# Designing a minibinder against DarP: an annotated walk-through

The target is the dual-action ribosomal maturation protein DarP from Neisseriaceae, a protein that, as its name says, takes part in ribosome maturation. The sequence used here may be only one domain of it.

Target sequence: MENQHEEEWVSKTQMKKQMDALQDLGMELTELSSETIKKLALPEDLLDAIREYKKITSNSALKRQRQYIGRLMRDIDPAPIRDFLAKLKGDNQAHNAFLQRVEQARTRLLASDDALTAFVSDFPHADVGTLRTLIRNARKEAELNKPPKAFRALYQELKVVMEGHEAE

The site is built mostly from helices, with loops at its edges. Its greasy surface includes the target's L88, L99, L110, F151 and Y155, joined by P147 and P148 in a loop. Around these lie basic residues (K89, R106, K146, K149, R152), acidic ones (E31, E103, E141) and polar ones such as S33, T36, N92 and N145. A binder therefore meets oily patches, charges and exposed backbone close together.

The binder is a minibinder of 71 residues. Two of its helices and the loops beside them face the target.

Starting binder sequence: RRMTLEELNEYQARANVYRGGYQALKTLGWSKANIEAYKSEAIAELQEYVDSLRAKGVEVDFEELERYVFS

Folding the sequences together gives this model.
Amino acid sequence: MENQHEEEWVSKTQMKKQMDALQDLGMELTELSSETIKKLALPEDLLDAIREYKKITSNSALKRQRQYIGRLMRDIDPAPIRDFLAKLKGDNQAHNAFLQRVEQARTRLLASDDALTAFVSDFPHADVGTLRTLIRNARKEAELNKPPKAFRALYQELKVVMEGHEAE
Amino acid sequence: RRMTLEELNEYQARANVYRGGYQALKTLGWSKANIEAYKSEAIAELQEYVDSLRAKGVEVDFEELERYVFS
Repeated sequence: MENQHEEEWVSKTQMKKQMDALQDLGMELTELSSETIKKLALPEDLLDAIREYKKITSNSALKRQRQYIGRLMRDIDPAPIRDFLAKLKGDNQAHNAFLQRVEQARTRLLASDDALTAFVSDFPHADVGTLRTLIRNARKEAELNKPPKAFRALYQELKVVMEGHEAE
Repeated sequence: RRMTLEELNEYQARANVYRGGYQALKTLGWSKANIEAYKSEAIAELQEYVDSLRAKGVEVDFEELERYVFS
């Protein structure tokens, strides 16, 4: 053994925290749909335990099942599970950010006559005629106090135009 | 029962689309009539969506959703 190797001390408190984290990770799995959880290729005993958890209504039985799932989690590598969940959460955050950009584009297009030219420069595949018509109709809805149907339709058209082009 | 992660993500996305539209109408300074028409349609559509979740056994607090969207 090299004298430069440092032994890492882990207290009983730190070990309990690690076991609690594994139990919490197992509980996150119970929040996934059956279709999604199948993508993780989990051991059958863990899958069965998660399915049973979803059927339980008694608080005492739920507590016991959470502990059982936690024990099963100790026998697997948690890293792929953590990576999978992080990607799902990151994908959700990116989707919400995208929807916000669509909303901001709609507001900008309705607020400024010059915004359409800038938008088409960024999204040259856009159907300019359709966008121009929707913008005109939405402003007319405001002027005439009509229900904002074109306002809502403009959001949907922009969402379609902007989908898949955020990185460019 | 509680929402799955997938249901929660869809729930939040829908709520944010309606909230964004509501706030945009206010930012653009559109009339009270336009805002109320939007809100009325949004409430009906959100209620229909919540009813679909409740039909699957999901517990949903519609009052909390409404407060968030139209705050």

All structures and outcomes below were calculated, and none was measured in a laboratory. Each trial changed the binder only, and each was compared with the parent sequence, meaning the best design up to that point.

## Trial 1: L28→M

L28 sat on the binder's first helix, where its branched, oily side chain packed against the target's T107, L110 and A111. The edit put in methionine, which is also hydrophobic but longer and more flexible.

The L28→M variant was annotated as affinity-lowering, a plain predicted loss, so the parent sequence stayed as it was. M28 kept only the packing on the target's L110. The lost contacts with T107 and A111 probably account for the drop, even though the binder's N34 gained packing on N145.

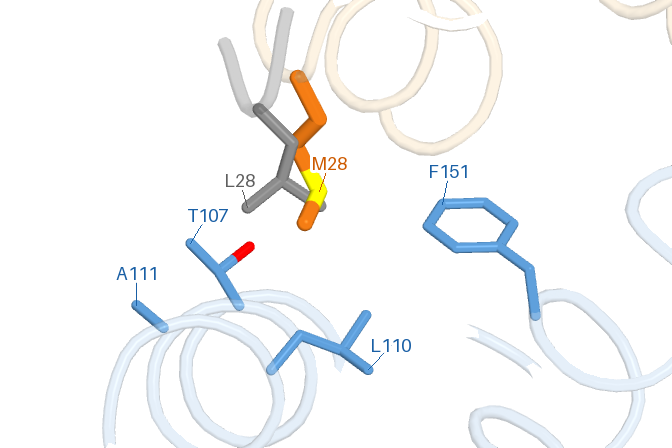
Close-up of L28→M, with the old side chain in gray, the new one in orange and the target's T107, L110, A111 and F151 in blue. Here and below, any dashes link polar atoms that lie close in one sampled model; only those that persist from model to model count as bonds in the text.

## Trial 2: N34→D

N34, on the second helix, used its side chain to hydrogen-bond to the backbone of the target's K146. Aspartate is nearly the same size as asparagine but carries a negative charge.

In the modelled complex with the target, the N34→D variant bound far less favorably than the parent sequence, which was kept. D34 lost the hydrogen bond and made only faint contact with the target's E141, A142, N145 and K146. The binder's A37 also lost its packing on P147. A negative charge near the target's E141 was probably unwelcome.

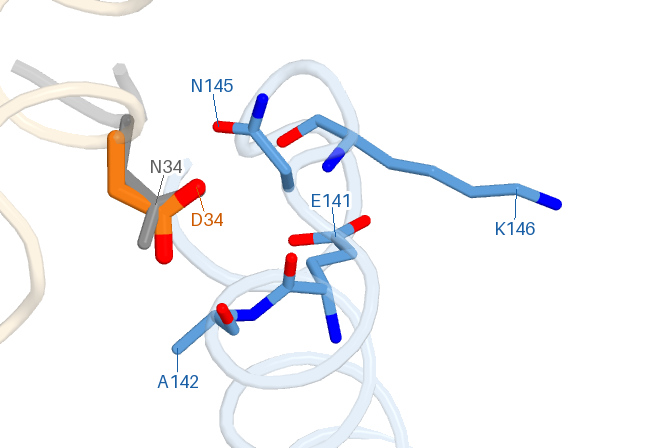
Close-up of N34→D with the target's E141, A142, N145 and K146.

## Trial 3: E41→R

E41, on the second helix, formed a salt bridge with the target's R152. The edit reversed its charge.

E41→R was likely a setback, and a plain one by prediction, so the parent sequence did not change. R41 still packed on R152, but now as one positive charge beside another, and that repulsion is the likely reason. New contacts elsewhere, including a hydrogen bond from the binder's N9 to the target's N96, did not make up for it.

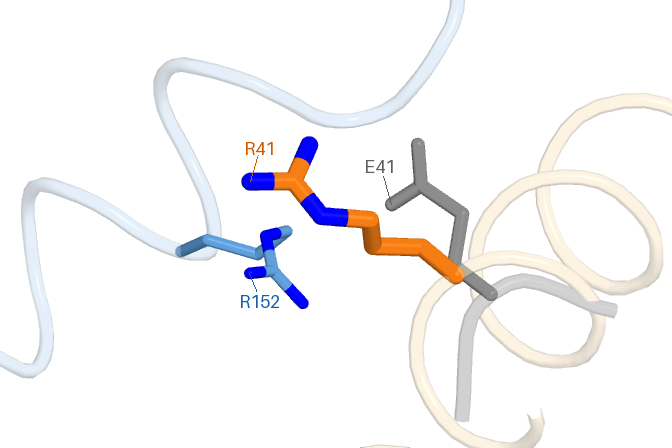
Close-up of E41→R with the target's R152.

## Trial 4: L28→Y

This edit returned to L28, which in the parent sequence still packed on the target's T107, L110 and A111. Tyrosine brought a larger aromatic ring with a polar hydroxyl.

Predicted affinity for the L28→Y variant went down by a large margin, and the parent sequence was retained. The model did not place this variant reliably, so its contacts cannot be read. One plausible inference is that the bulkier, partly polar ring did not suit a spot filled by leucine.

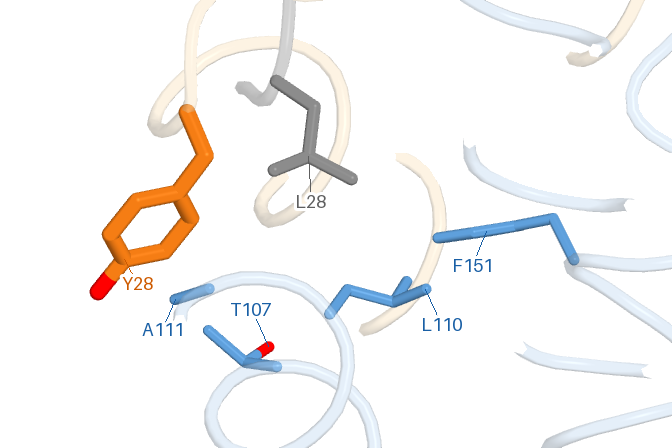
Close-up of L28→Y with the target's T107, L110, A111 and F151.

## Trial 5: Y38→W

Y38, on the second helix, laid its ring against the target's P148, F151 and R152. Tryptophan is also aromatic, but larger, and it lacks tyrosine's hydroxyl.

The predicted effect of Y38→W on target engagement was a large reduction relative to the parent sequence, which went forward unaltered. W38 packed on the same three target residues, and the binder's T4 and V17 even gained contacts, with S33 and L99. The contacts do not explain the result.

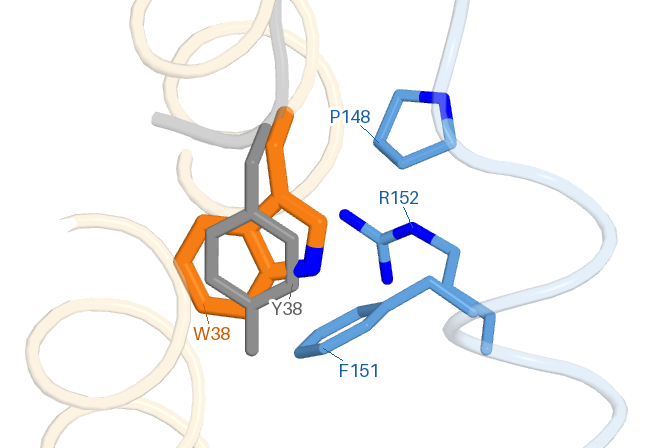
Close-up of Y38→W with the target's P148, F151 and R152.

## Trial 6: E6→M, V17→I and S31→I

Three edits came together. E6, on the first helix, hydrogen-bonded to the side chains of the target's S33 and T36 and to the backbone of S33, and packed on both residues. V17, further along that helix, packed on the target's Y155. S31, in a loop, hydrogen-bonded to N145. All three became hydrophobic residues without charge.

Set against the parent sequence, the combination E6→M, V17→I and S31→I was predicted to underperform it badly, and it was dropped. No trustworthy placement came out of the model, so the new contacts are unknown. Replacing two hydrogen-bonding residues with oily ones may have contributed, but this trial cannot divide the blame among the three.

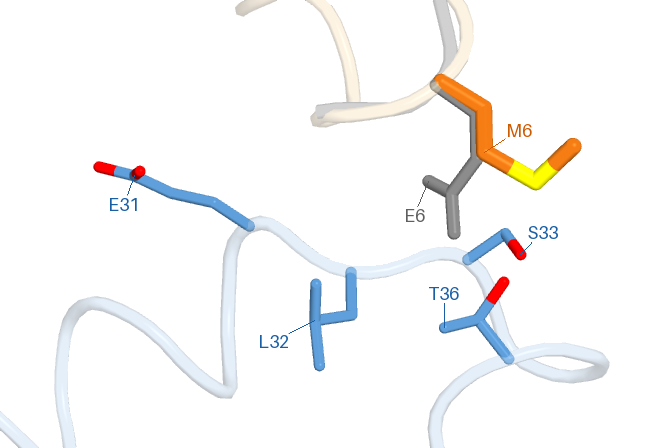
Close-up of E6→M, laid onto the earlier design's pose, with the target's E31, L32, S33 and T36.

## Trial 7: E6→Q

Here E6 was changed alone. It still held the target's S33 and T36 through hydrogen bonds and packing. Glutamine has the same length and can hydrogen-bond, but it is neutral.

The E6→Q variant was annotated as affinity-lowering, again a plain predicted loss, and the parent sequence stood. Q6 kept its hydrogen bond and packing with T36 but lost its contacts with S33. Losing that part of the polar network is the likely cause.

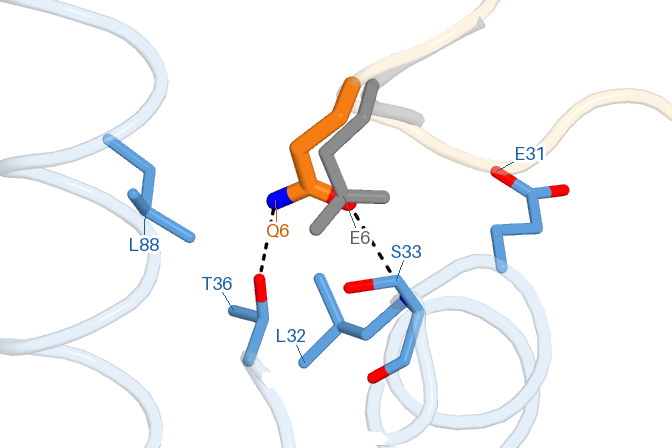
Close-up of E6→Q with the target's E31, L32, S33, T36 and L88.

## Trial 8: E6→S

The same glutamate, with the same contacts to the target's S33 and T36, was now replaced by serine, which is polar but much shorter.

In the modelled complex, the E6→S variant bound far less favorably than the parent sequence, which was kept. S6 only grazed the target's E31 and no longer engaged S33 or T36, while the binder's T4 gained packing on E31. The short side chain probably could not reach the partners that glutamate had held.

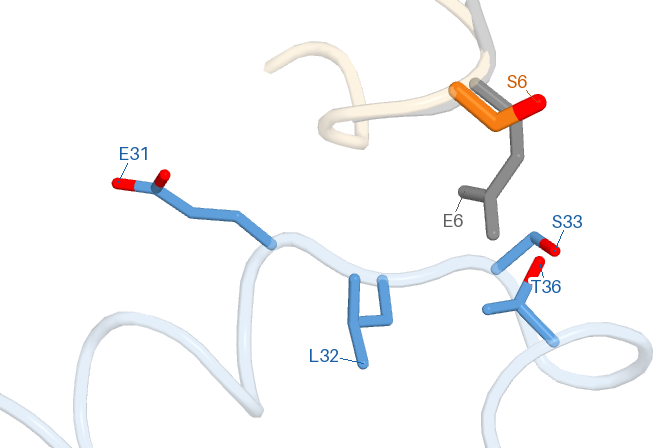
Close-up of E6→S with the target's E31, L32, S33 and T36.

## Trial 9: E45→Y

E45, on the second helix, formed a salt bridge with the target's R152, as E41 did. Tyrosine exchanged that charge for a neutral aromatic ring.

E45→Y was likely a setback, and a large one by prediction, so the parent sequence remained in place. Y45 hardly met R152, and the binder's Y38 lost its own packing on that arginine. The missing negative charge opposite R152 is the probable reason.

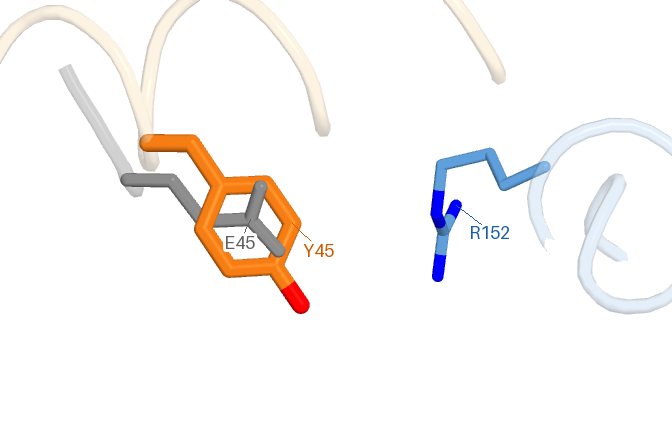
Close-up of E45→Y with the target's R152.

## Trial 10: V17→F

V17, on the first helix, packed on the target's Y155. Phenylalanine kept the position hydrophobic and added an aromatic ring.

Predicted affinity for the V17→F variant went down, plainly though not drastically, and the parent sequence was unchanged. F17 still packed on Y155, and the binder's T4 gained packing on E31. Nothing in these contacts accounts for the loss.

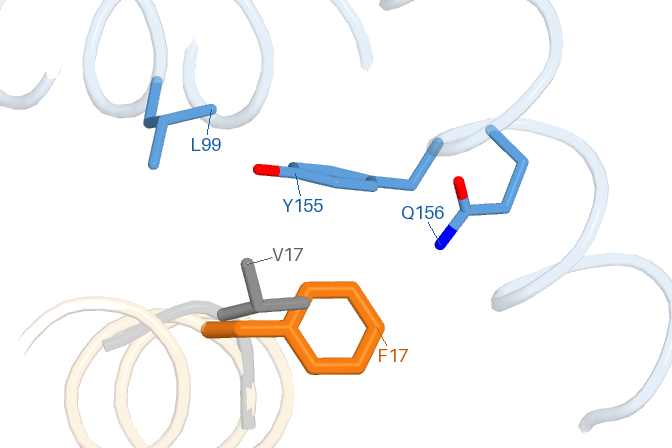
Close-up of V17→F with the target's L99, Y155 and Q156.

## Trial 11: G20→K

G20, on the first helix, has no side chain beyond hydrogen and made only slight contact with the target's E103 and R106. Lysine added a long, positively charged chain.

The predicted effect of G20→K on target engagement was a large reduction relative to the parent sequence, which was carried on as before. K20 did pack on the acidic E103, but the binder's A24 lost its packing on F151. The added bulk may have disturbed the fit around it.

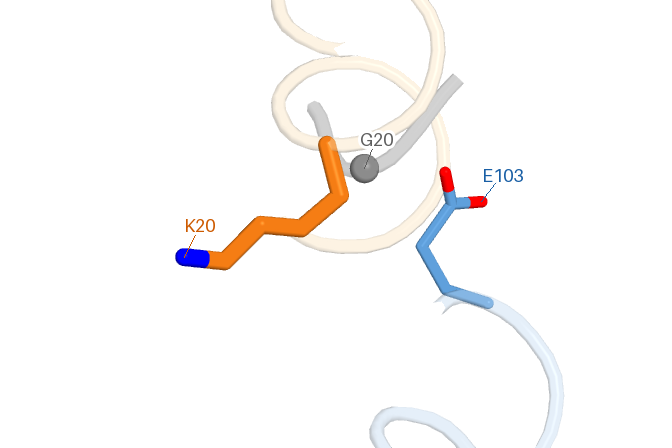
Close-up of G20→K with the target's E103.

## Trial 12: G21→N

G21, the next residue on the first helix, lay near the target's E103, R106 and F151 without engaging them firmly. Asparagine gave it a compact, neutral, polar side chain.

Set against the parent sequence, G21→N was predicted to outperform it plainly, and it became the new parent sequence. N21 hydrogen-bonded to R106 and packed on F151. The binder's L25 gained packing on P148, while Y38 lost its contact with F151. The new polar contact with R106 probably helped.

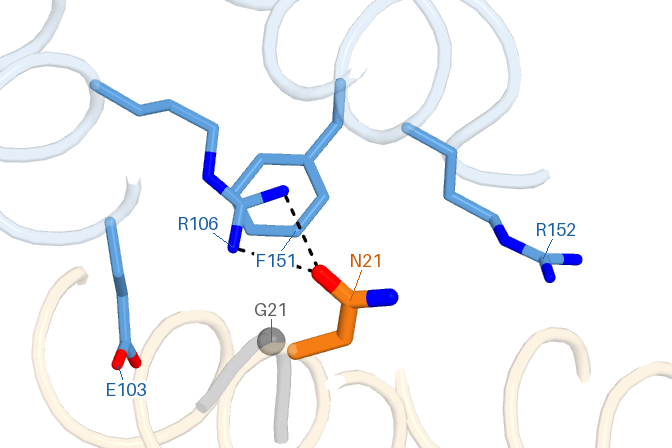
Close-up of G21→N with the target's E103, R106, F151 and R152.

## Trial 13: A13→K

A13, on the first helix, just brushed the target's N96 and L99. Lysine offered a long chain with an oily stem and a charged, hydrogen-bonding tip.

The A13→K variant was annotated as affinity-enhancing, a plain predicted gain, and it replaced the parent sequence with G21→N kept. K13 hydrogen-bonded to the target's N92 and packed on H95, N96 and L99. There were costs: the binder's L5 lost packing on L88, and E6 lost its side-chain hydrogen bond to S33 while gaining packing on T36. The longer reach of lysine is the likely benefit.

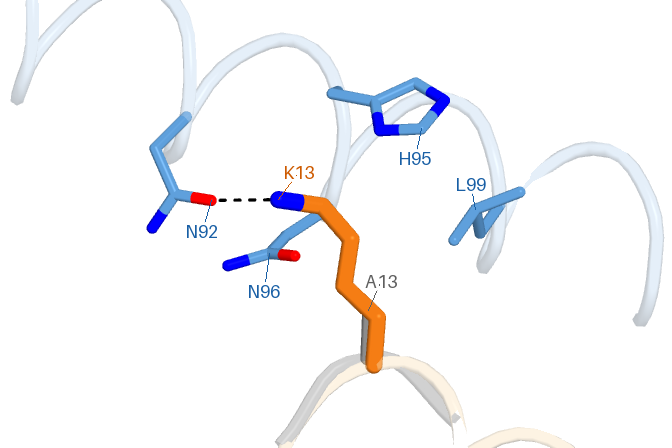
Close-up of A13→K with the target's N92, H95, N96 and L99.

## Trial 14: N21→D

N21, introduced in trial 12, hydrogen-bonded to the target's R106 and packed on F151. Aspartate has a similar size but adds a negative charge opposite that arginine.

In the modelled complex, the N21→D variant bound less favorably than the parent sequence, a plain loss, so N21 stayed. D21 did form a salt bridge with R106 and kept its packing on F151, and the binder's L28 gained packing on A111. The contacts look sound and leave the loss unexplained.

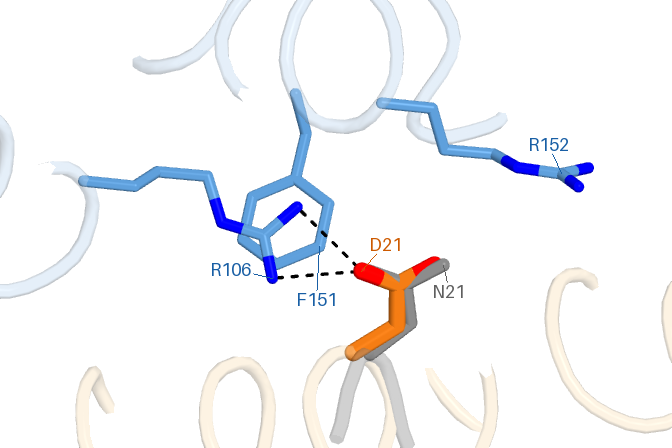
Close-up of N21→D with the target's R106, F151 and R152.

## Trial 15: T4→N

T4, in the loop before the first helix, packed on the target's L32 and S33. Asparagine is more polar and lacks threonine's methyl group.

T4→N was likely a setback, and a large one by prediction, so the parent sequence kept its threonine. N4 made only weak contact with the target's E31 and S33, and none with L32. A more polar side chain was probably a poor match for that leucine.

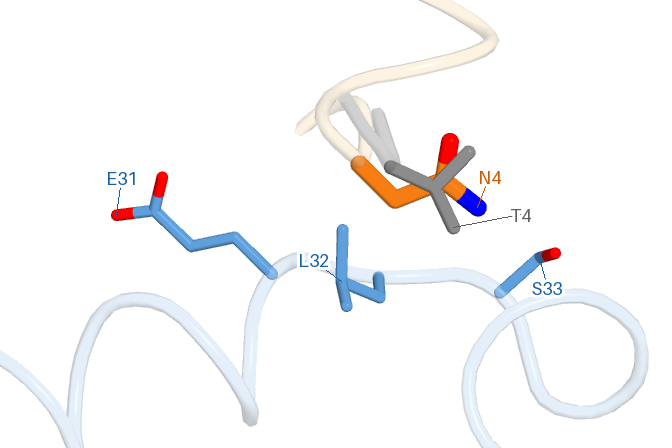
Close-up of T4→N with the target's E31, L32 and S33.

## Trial 16: N9→F, N34→S and E41→D

Three edits arrived together. N9, on the first helix, hydrogen-bonded to and packed on the target's N92. N34, on the second, hydrogen-bonded to the backbone of N145 and K146 and packed on N145. E41 held its salt bridge with R152. The replacements were an aromatic ring, a smaller polar residue and a shorter acid.

Predicted affinity for the combined variant went up plainly, and all three edits entered the new parent sequence. F9 packed on the target's K89 and N92, S34 kept both backbone hydrogen bonds, and D41 formed a salt bridge with K149 instead of R152. The binder's E6 regained its side-chain hydrogen bond to S33, and S31 gained packing on N145. Retained polar contacts plus new aromatic packing may explain the gain, but no single edit can be credited.

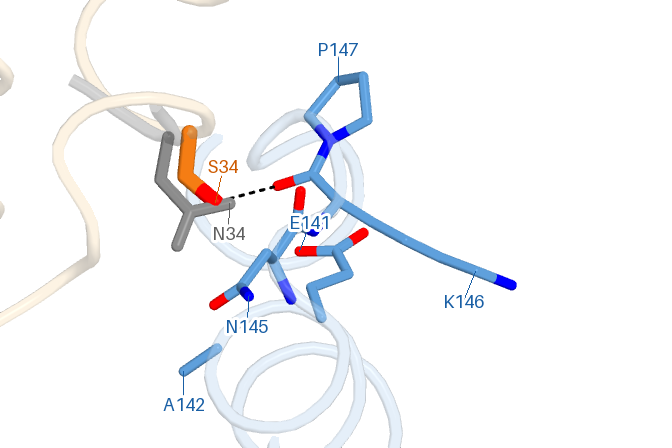
Close-up of N34→S with the target's E141, A142, N145, K146 and P147.

## Trial 17: K13→A

This edit undid the lysine from trial 13, now in the newer background. K13 hydrogen-bonded to the target's N92 and packed on H95, N96 and L99.

The predicted effect of K13→A on target engagement was comparable to the parent sequence, which was left as it was. A13 barely reached H95, N96 and L99. The binder's N21 and A24 lost packing on F151, and W30 lost A138, while L28 gained F151. The contacts alone would suggest a loss, so lysine's advantage may depend on the residues around it.

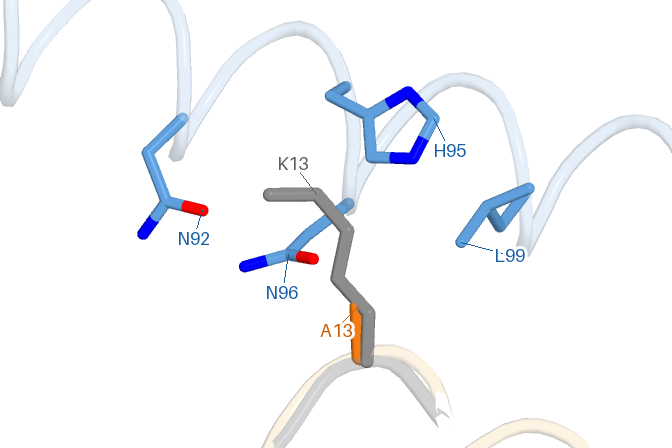
Close-up of K13→A with the target's N92, H95, N96 and L99.

## Trial 18: K13→N

The same lysine, with the same contacts to the target's N92, H95, N96 and L99, was replaced by the shorter, neutral asparagine.

Set against the parent sequence, K13→N was predicted to match it, and the parent sequence was not replaced. N13 kept the hydrogen bond to N92 but lost the packing on its neighbours. The binder's L28 gained packing on F151 as A24 lost it. The retained hydrogen bond may have offset the lost packing.

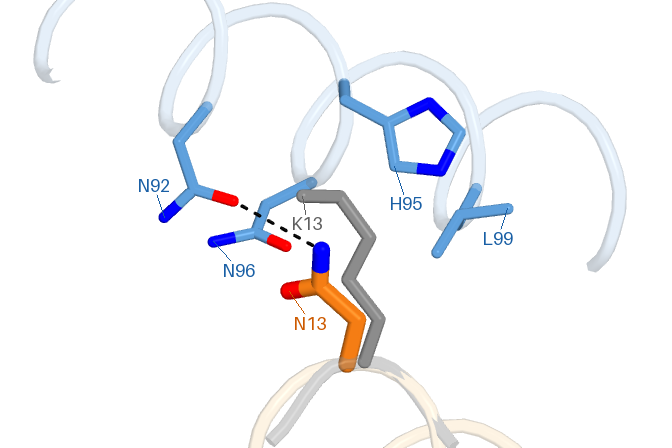
Close-up of K13→N with the target's N92, H95, N96 and L99.

## The best design

The best design overall was the variant from trial 16, which carries N9→F, A13→K, G21→N, N34→S and E41→D. It was predicted to bind far better than the starting design, and its modelled interface was confident.

Final binder sequence: RRMTLEELFEYQKRANVYRGNYQALKTLGWSKASIEAYKSDAIAELQEYVDSLRAKGVEVDFEELERYVFS

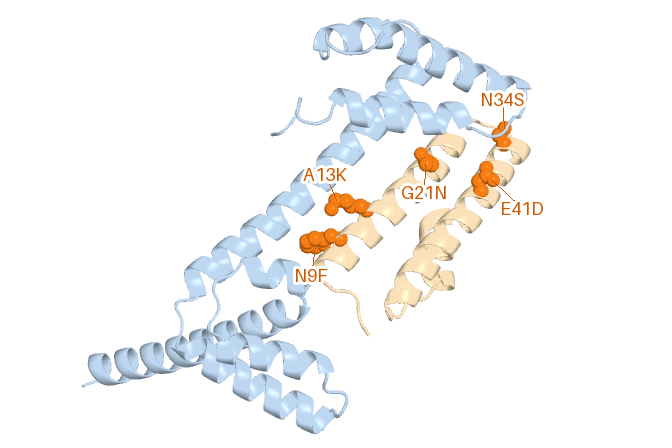
The whole final complex, with the target in pale blue, the binder in pale orange and the side chains that differ from the start as orange spheres.

## What this target wants from a binder

At the start of the first helix, the predictions favored threonine at position 4, against the target's L32 and S33, and glutamate at position 6, reaching S33 and T36. Neutral glutamine at 6 was worse and short serine much worse, so both length and charge seem to matter there.

Along the middle of that helix, the predictions favored valine over phenylalanine at 17, and glycine over lysine at 20. At 21, asparagine beside the target's R106 and F151 was preferred to both glycine and aspartate, so a salt bridge was not automatically better than a neutral polar contact. Position 28 wanted leucine, since methionine and tyrosine both lost ground. Position 13 was tolerant: lysine helped when first introduced, yet alanine and asparagine later did about as well.

On the second helix, the target's basic residues called for acids. Glutamate at 45 faced R152, and position 41 should stay acidic, with arginine a poor choice. Position 34 suited a small, neutral side chain that can hydrogen-bond to the backbone of N145 and K146; aspartate there was strongly disfavored. Tyrosine at 38 was much preferred to tryptophan, for reasons the contacts do not show.

Some advice is less certain. Phenylalanine at 9, serine at 34 and aspartate at 41 were favored only as a set. W30 packed broadly around the target's F151 in the final model but was never varied, so its importance is inferred from contacts alone.

Overall, the predictions favor acids facing R152 and K149, well-fitted hydrophobic side chains near L110 and Y155, and compact polar groups near R106 and the N145–K146 backbone. They advise against positive charge beside R152, negative charge at position 34, and added bulk where a smaller residue already fits.